# Side-chain edits in a minibinder for an Emticicia PAS domain-containing protein

The starting design is a 75-residue helical minibinder that sits against its target, a PAS domain-containing protein from Emticicia, mainly through its second and third helices. All structures here are computational predictions, and each outcome is calculated from the modelled interface rather than measured.

Target sequence: MFNLPLFSREDSQSKPVFAPLLCWDIASINMSQRLEVHQDMTELDELTVLNQWQPDSDYKSYLMENYALIITDVSKEIVWASRAFVAMTGYEKCEIIGKKPTFLQGKRTHKPTRELINDRLSKFEPLKARILNYRKNGETYWCGLSIAPLRNQDNIVTHFIAIEKEVN

Starting binder sequence: MRKLSKEELIELFAKAAREYAAENKGAKLLEAAYQVYQAVLDISKDYVTDEELEDAYEELFNHEGGEEYLKELLQ

Backbone model:
Amino acid sequence: MFNLPLFSREDSQSKPVFAPLLCWDIASINMSQRLEVHQDMTELDELTVLNQWQPDSDYKSYLMENYALIITDVSKEIVWASRAFVAMTGYEKCEIIGKKPTFLQGKRTHKPTRELINDRLSKFEPLKARILNYRKNGETYWCGLSIAPLRNQDNIVTHFIAIEKEVN
Amino acid sequence: MRKLSKEELIELFAKAAREYAAENKGAKLLEAAYQVYQAVLDISKDYVTDEELEDAYEELFNHEGGEEYLKELLQ
Repeated sequence: MFNLPLFSREDSQSKPVFAPLLCWDIASINMSQRLEVHQDMTELDELTVLNQWQPDSDYKSYLMENYALIITDVSKEIVWASRAFVAMTGYEKCEIIGKKPTFLQGKRTHKPTRELINDRLSKFEPLKARILNYRKNGETYWCGLSIAPLRNQDNIVTHFIAIEKEVN
Repeated sequence: MRKLSKEELIELFAKAAREYAAENKGAKLLEAAYQVYQAVLDISKDYVTDEELEDAYEELFNHEGGEEYLKELLQ
């Protein structure tokens, strides 16, 4: 009596190996990006626990979608930045931590837009805006940003989170 | 595709300000300024530099009493 599974094994293992190798090439290109995103998500979870932030949006899903994220304290000094933010701006993390995100603005940045952002943050109000930023190399880029206050379990604003993506 | 002149760009800002104000009476000044700027950016981005855009905005709204003009349009 012949065993049909043995013939199916060759079909499933030897020929699909070529097709899985093509998928493996795509997966291996993305693997270092996935590791960086996982690291960023772990760091964000640690900050969430440390600061007792209320659950709000799934900010980790934005990390998976290649959004750049930063977190500031209430003085607007950056305390954390995602690896996508480092890549987008060209600044290293050690150059970013402790600075206010306004260091990305420059001569061509629309002044009323800067004032609008400052006004809304002083009131602890969320906002969405497009603003012209400068990379470390001096290149301008249009940044679509969404900023919201982060509140602890006592409903006190302790930080701000900004979700950012280059647009155009 | 042609470049926009400075005068054409200023006209675009003036037009956008009137159109925004007609639809948004009572809007806050900073919000109006932001929205007008973004509307002109969307129309003009392929025809002007970011510097030309900012310069035209400043000339209309800072040079000729445009801040008061925008406030009056919004009332």

On binder helix 2, Leu30, Ala33 and Tyr34 cover a target helix around Pro112 and Leu116, while Gln38, Leu41 and Asp42 meet the strand residues Arg130 and Trp142. Binder helix 3 adds contacts with the target's Trp142 and with a loop carrying Arg108 and His110. Each variant is made from the best design so far, called the current lead, and compared with it.

## 1. E54K

With E54K in binder helix 3, computed binding goes down. The original glutamate only grazes the target loop from Arg108 to Lys111, and the lysine variant cannot be placed reliably on the target. That loop is rich in basic residues, so an added positive charge may be repelled. The starting design remains the current lead.

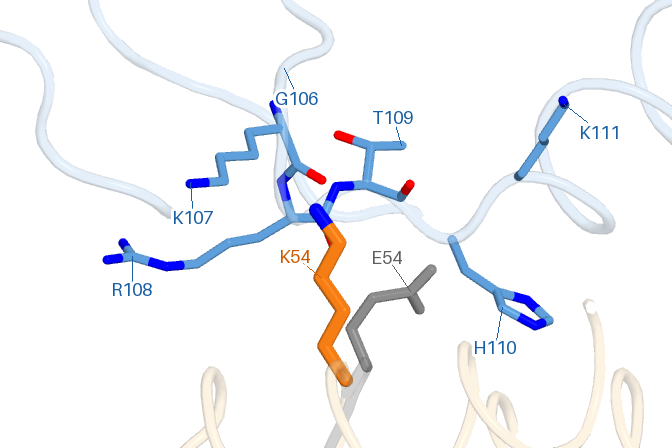
E54K, overlaid on the earlier pose, lies beside target residues Gly106 to Lys111, with the old side chain gray, the new one orange and the target's residues blue. In every panel, a dashed line is a polar contact in that particular model; the text follows the consensus of the predictions, so the two can differ.

## 2. L41N

L41N, in helix 2, lowers computed binding and is not kept. The binder's Leu41 rests against the target's Trp142, whereas the asparagine variant has no dependable docked structure. A small polar amide is probably a poor substitute for a hydrocarbon side chain against an indole ring.

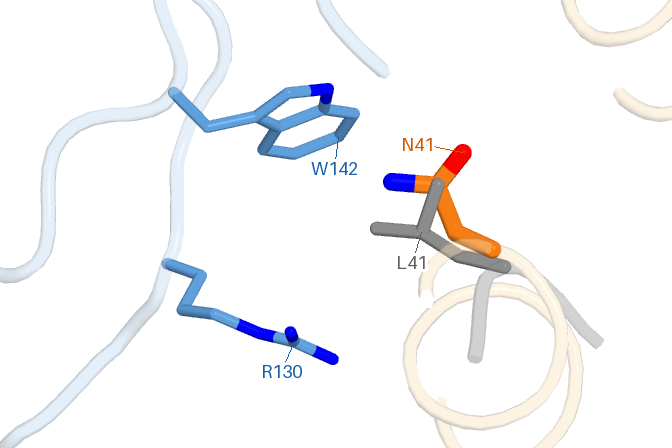
L41N is overlaid on the earlier pose near target Arg130 and Trp142.

## 3. D50N

Computed binding falls with D50N in helix 3, leaving the current lead unchanged. The binder's Asp50 touches the target's Leu132 and hydrogen-bonds to Trp142; with asparagine, the binder's placement becomes uncertain. The two side chains are nearly the same size, which suggests that the carboxylate matters, perhaps as the stronger acceptor for the indole NH.

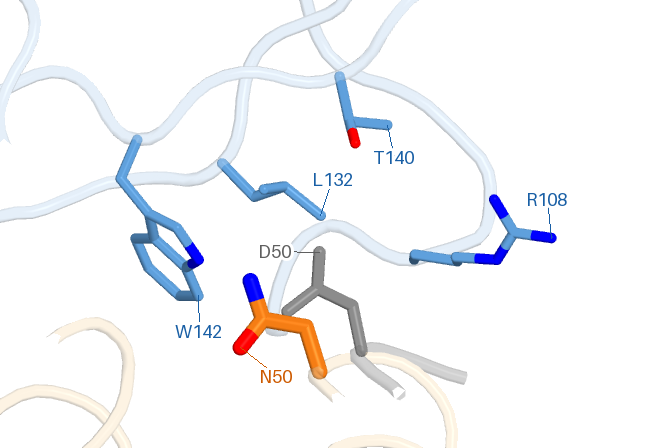
D50N is overlaid on the earlier pose among target Arg108, Leu132, Thr140 and Trp142.

## 4. L30S and Y37L

Together, the helix 2 edits L30S and Y37L reduce computed binding, and both are dropped. In the current lead, Leu30 covers the target's Pro112, Glu115 and Leu116, and Tyr37 lies against its His110. The variant yields no trustworthy complex. Both replacements are smaller and could leave gaps, but their effects cannot be separated.

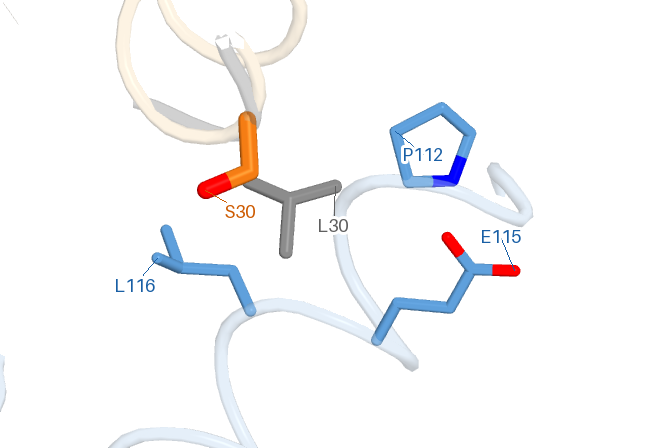
L30S is overlaid on the earlier pose next to target Pro112, Glu115 and Leu116.

## 5. K28Q and K45V

The variant carrying K28Q and K45V shows lower computed binding and is set aside. The binder's Lys28, in the loop before helix 2, sits near the like-charged target Lys123, while Lys45 in helix 2 only brushes the target's Asn168. The new complex is too uncertain to inspect. Removing a repulsion might be expected to help, so the old contacts do not explain this result.

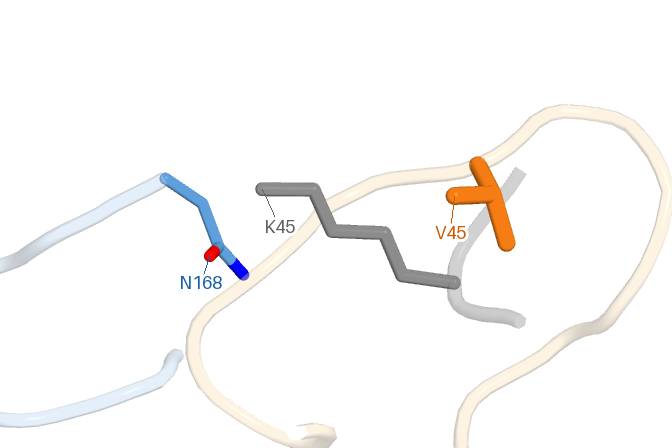
K45V is overlaid on the earlier pose near target Asn168.

## 6. K28R

Under K28R, computed binding goes down, and the starting design stays in place. Arginine retains the positive charge that the binder's Lys28 holds near the target's Lys123, so any repulsion presumably persists. No reliable binding geometry emerges to show why it fares worse than lysine.

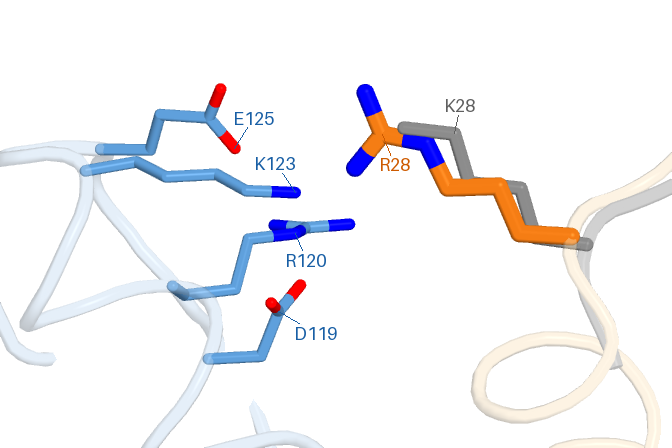
K28R is shown with target Asp119, Arg120, Lys123 and Glu125.

## 7. L30Y and E54L

Combining L30Y in helix 2 with E54L in helix 3 raises computed binding sharply. The binder's Tyr30 keeps leucine's contacts with the target's Pro112, Glu115 and Leu116, and extends to touch and hydrogen-bond with Asp119. Leu54 settles against the target's Arg108, which glutamate only skimmed, plausibly using the hydrocarbon stretch of the arginine. The binder's Tyr57 loses contact with target Pro112. This variant cannot apportion the gain between the edits, and both pass into the current lead.

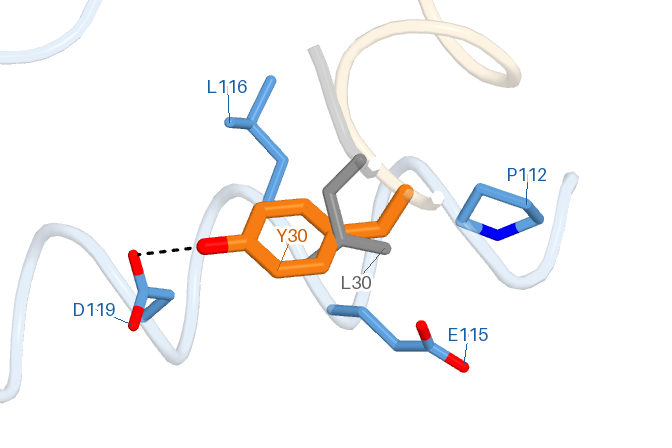
L30Y is shown with target Pro112, Glu115, Leu116 and Asp119.

## 8. T49D

T49D, in the loop before helix 3, brings computed binding down and is not retained. Neither threonine nor aspartate at this binder position makes a lasting contact with the target, so the contacts offer no explanation.

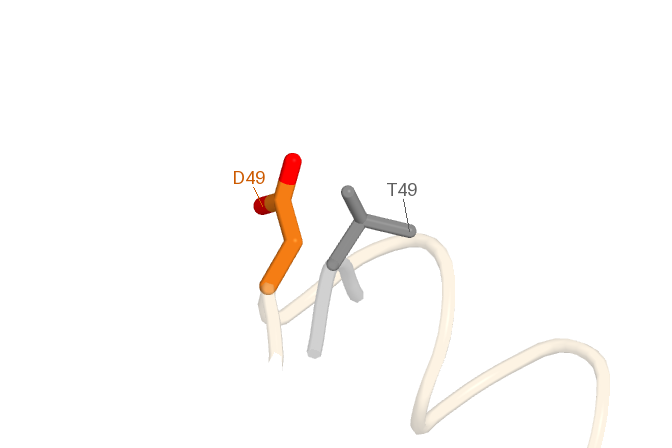
T49D is shown with no target residue close enough to be drawn.

## 9. K28D

Computed binding goes up with K28D, and the variant becomes the current lead. The binder's loop no longer holds a positive charge near the target's Lys123, although Asp28 now sits near the like-charged target Asp119. The binder's Leu54 gains contact with target His110, and its Tyr57 regains Pro112. Meanwhile, binder Tyr30 loses its hold on Asp119, and Gln38 loses a hydrogen bond to the backbone of target Arg130. An acid may suit this partly basic patch better than lysine or arginine, though the contact changes are mixed.

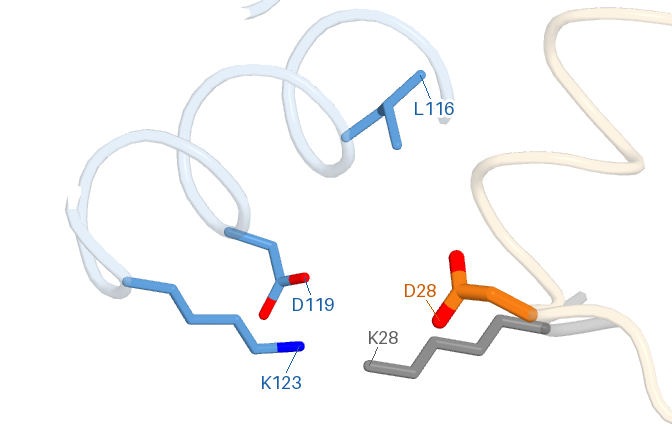
K28D is shown with target Leu116, Asp119 and Lys123.

## 10. Y34I

Y34I, in helix 2, causes a large drop in computed binding and is discarded. The binder's Tyr34 lies against the target's Thr113, Leu116 and Ala129 and hydrogen-bonds to the backbone of Arg130, linking a helix and a strand. With isoleucine, the prediction settles on no credible arrangement. A shorter side chain without a hydroxyl probably cannot span these two surfaces.

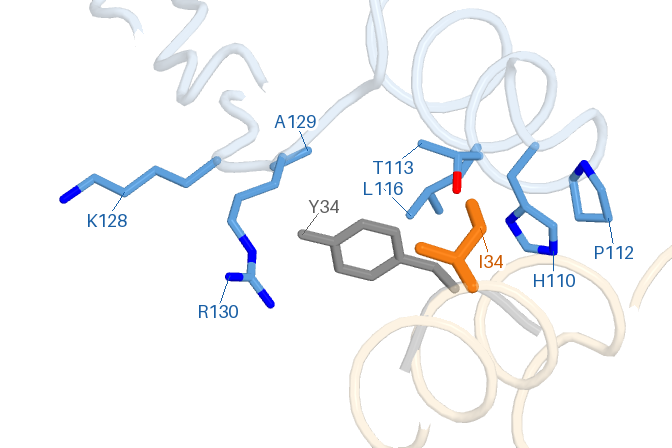
Y34I is overlaid on the earlier pose among target residues including Thr113, Leu116, Ala129 and Arg130.

## 11. Y34E

With Y34E, computed binding falls steeply, so the current lead keeps tyrosine. This variant also lacks a reliable docked structure. Glutamate is polar, but it has no ring to cover the target's Leu116 and Ala129 and cannot donate a hydrogen bond to a backbone carbonyl. The two substitutions suggest that neither hydrophobicity nor polarity alone is enough at binder position 34.

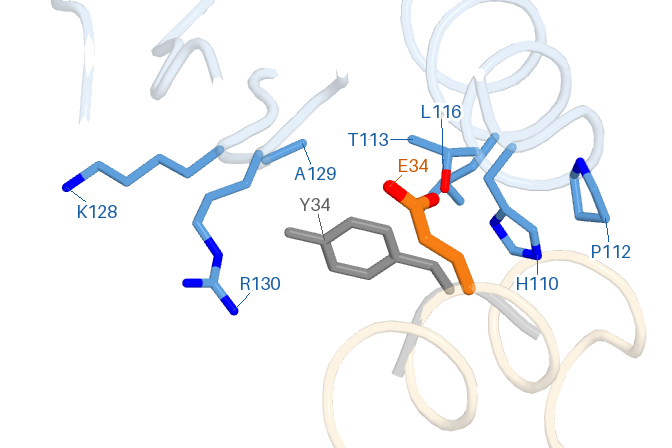
Y34E is overlaid on the earlier pose among target residues including Thr113, Leu116, Ala129 and Arg130.

## 12. Y30L

Restoring the original leucine through Y30L increases computed binding, and this variant takes over as the current lead. The binder's Tyr30 has already lost its bond to target Asp119, and leucine covers the same Pro112, Glu115 and Leu116. The binder shifts, and its Asp28 forms a salt bridge with the target's Arg120, perhaps because the smaller side chain allows a different seating. Tyrosine is thus dispensable here, which hints that E54L contributes to the gain in variant 7.

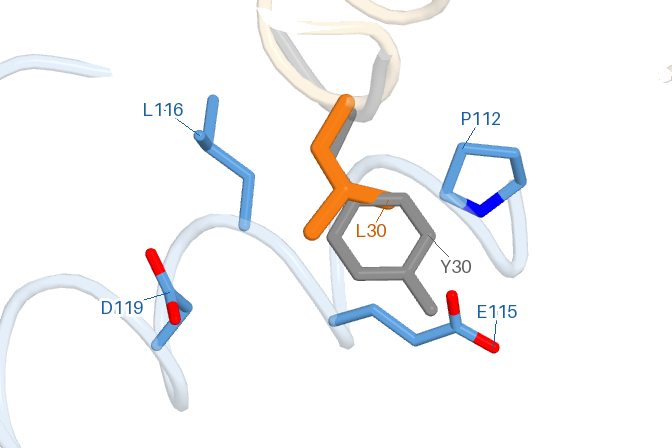
Y30L is shown with target Pro112, Glu115, Leu116 and Asp119.

## 13. L30N

Computed binding declines with L30N, and leucine stays. Of the three target residues that leucine touches, asparagine keeps only Leu116. The binder moves, bringing its Glu31 against that same Leu116 and breaking the salt bridge between its Asp28 and target Arg120. A polar amide appears to cover this largely nonpolar patch less well.

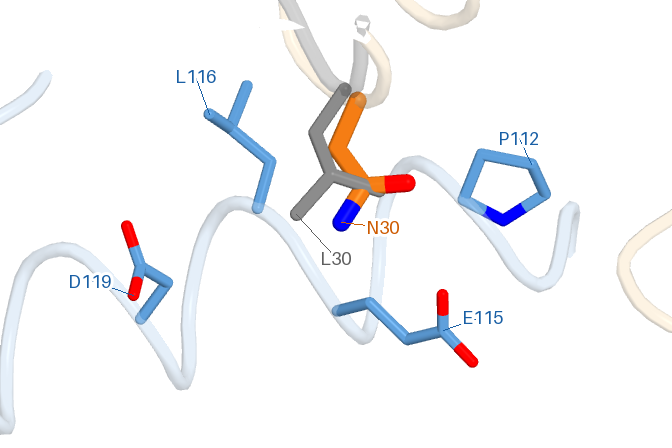
L30N is shown with target Pro112, Glu115, Leu116 and Asp119.

## 14. E7K

E7K, in helix 1, leaves computed binding about the same and is not carried forward. Neither side chain at binder position 7 engages the target consistently, which fits the indifference to charge reversal.

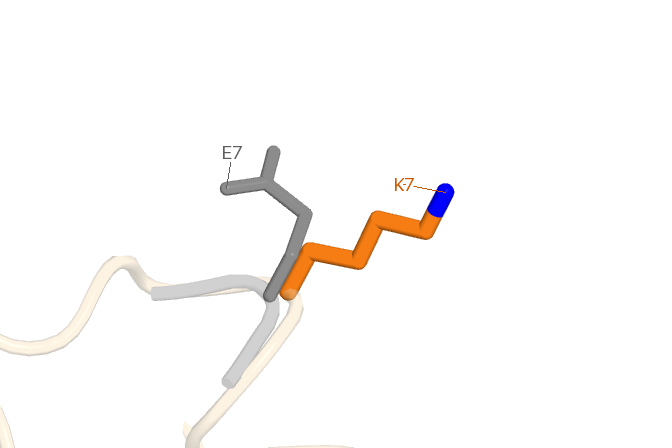
E7K is shown with no target residue near enough to appear.

## 15. L54I and Y57F

The paired helix 3 edits L54I and Y57F send computed binding far down, and neither is kept. In the current lead, Leu54 contacts the target's Arg108 and His110, and Tyr57 contacts its His110 and Pro112. The variant's position on the target is unresolved. Isoleucine branches closer to the backbone and phenylalanine lacks the hydroxyl; either change, or both, could disturb the fit.

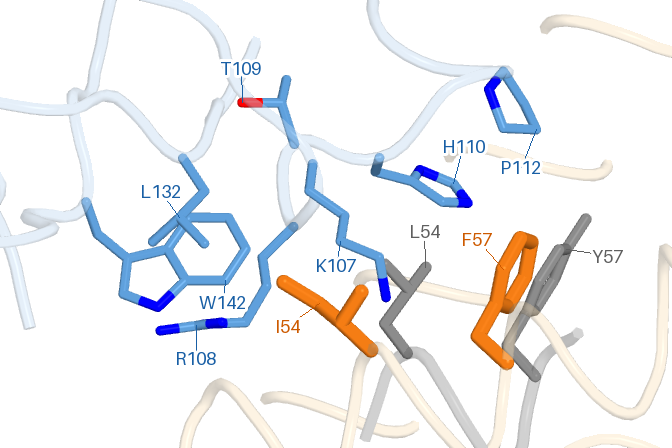
L54I and Y57F are shown with target residues including Arg108, His110 and Pro112.

## 16. A33K

Computed binding holds roughly steady with A33K in helix 2, and the current lead keeps alanine. Both side chains touch the target's Pro112. Lysine may make this contact through the base of its side chain while directing its charge toward solvent.

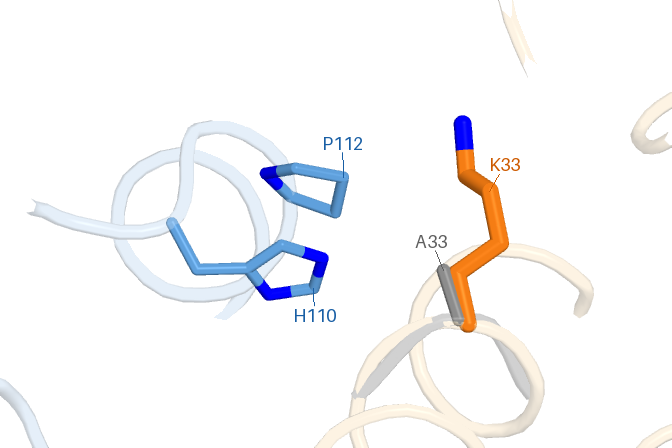
A33K is shown with target His110 and Pro112.

## 17. L30I and Q38M

With L30I and Q38M together in helix 2, computed binding goes down substantially, and the current lead stands. The binder's Ile30 touches target Leu116 and Asp119 but gives up Pro112 and Glu115. Met38 contacts target Arg130 and Trp142 but lacks glutamine's hydrogen bonds to Arg130, including the one to its backbone.

The binder also shifts. Its Tyr37 gains target Pro112 as its Ala33 loses it, its Asp28 nears the like-charged Asp119, and its Asp50 loses both Leu132 and the hydrogen bond to Trp142. The lost polar anchors plausibly outweigh the new packing, but neither edit can be singled out.

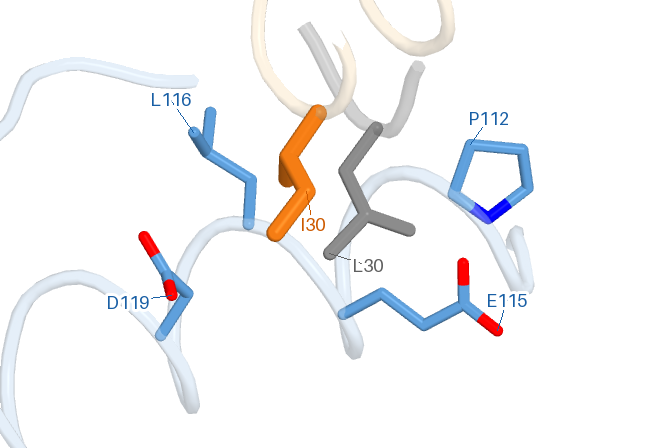
L30I is shown with target Pro112, Glu115, Leu116 and Asp119.

## The final design

The best design is variant 12, which differs from the start only by K28D and E54L. Its computed binding is much higher, and its interface is predicted with confidence.

Final binder sequence: MRKLSKEELIELFAKAAREYAAENKGADLLEAAYQVYQAVLDISKDYVTDEELLDAYEELFNHEGGEEYLKELLQ

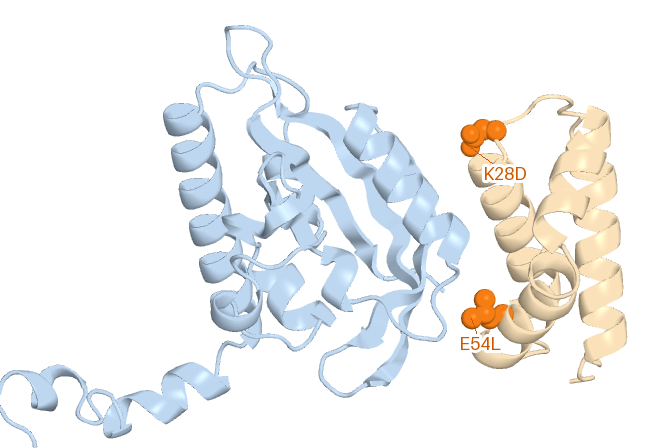
The whole final complex is shown with the target pale blue, the binder pale orange and the side chains that differ from the start as orange spheres.

## What this target favors

Along binder helix 2, the predictions favor leucine at 30 over the target's Pro112 and Leu116, tyrosine at 34 between the target's helix and strand, and leucine at 41 against its Trp142. Polar groups complete the fit: binder Asp50 hydrogen-bonds to Trp142, while binder Gln38 and Asp42 engage Arg130.

At the edges, the predictions favor acids facing the target's arginines, with binder Asp28 and Glu31 at Arg120 and Glu51 at Arg108. Binder Leu54, Tyr37 and Tyr57 supply nonpolar and aromatic cover around the target's His110, although the evidence for these three residues comes from paired edits.

The predictions disfavor positive charge at binder positions 28 and 54, asparagine at 30, 41 or 50, aspartate at 49, and isoleucine or glutamate in place of Tyr34. Even conservative pairs of substitutions at the interface can be costly, whereas binder positions 7 and 33 accept lysine with little computed effect.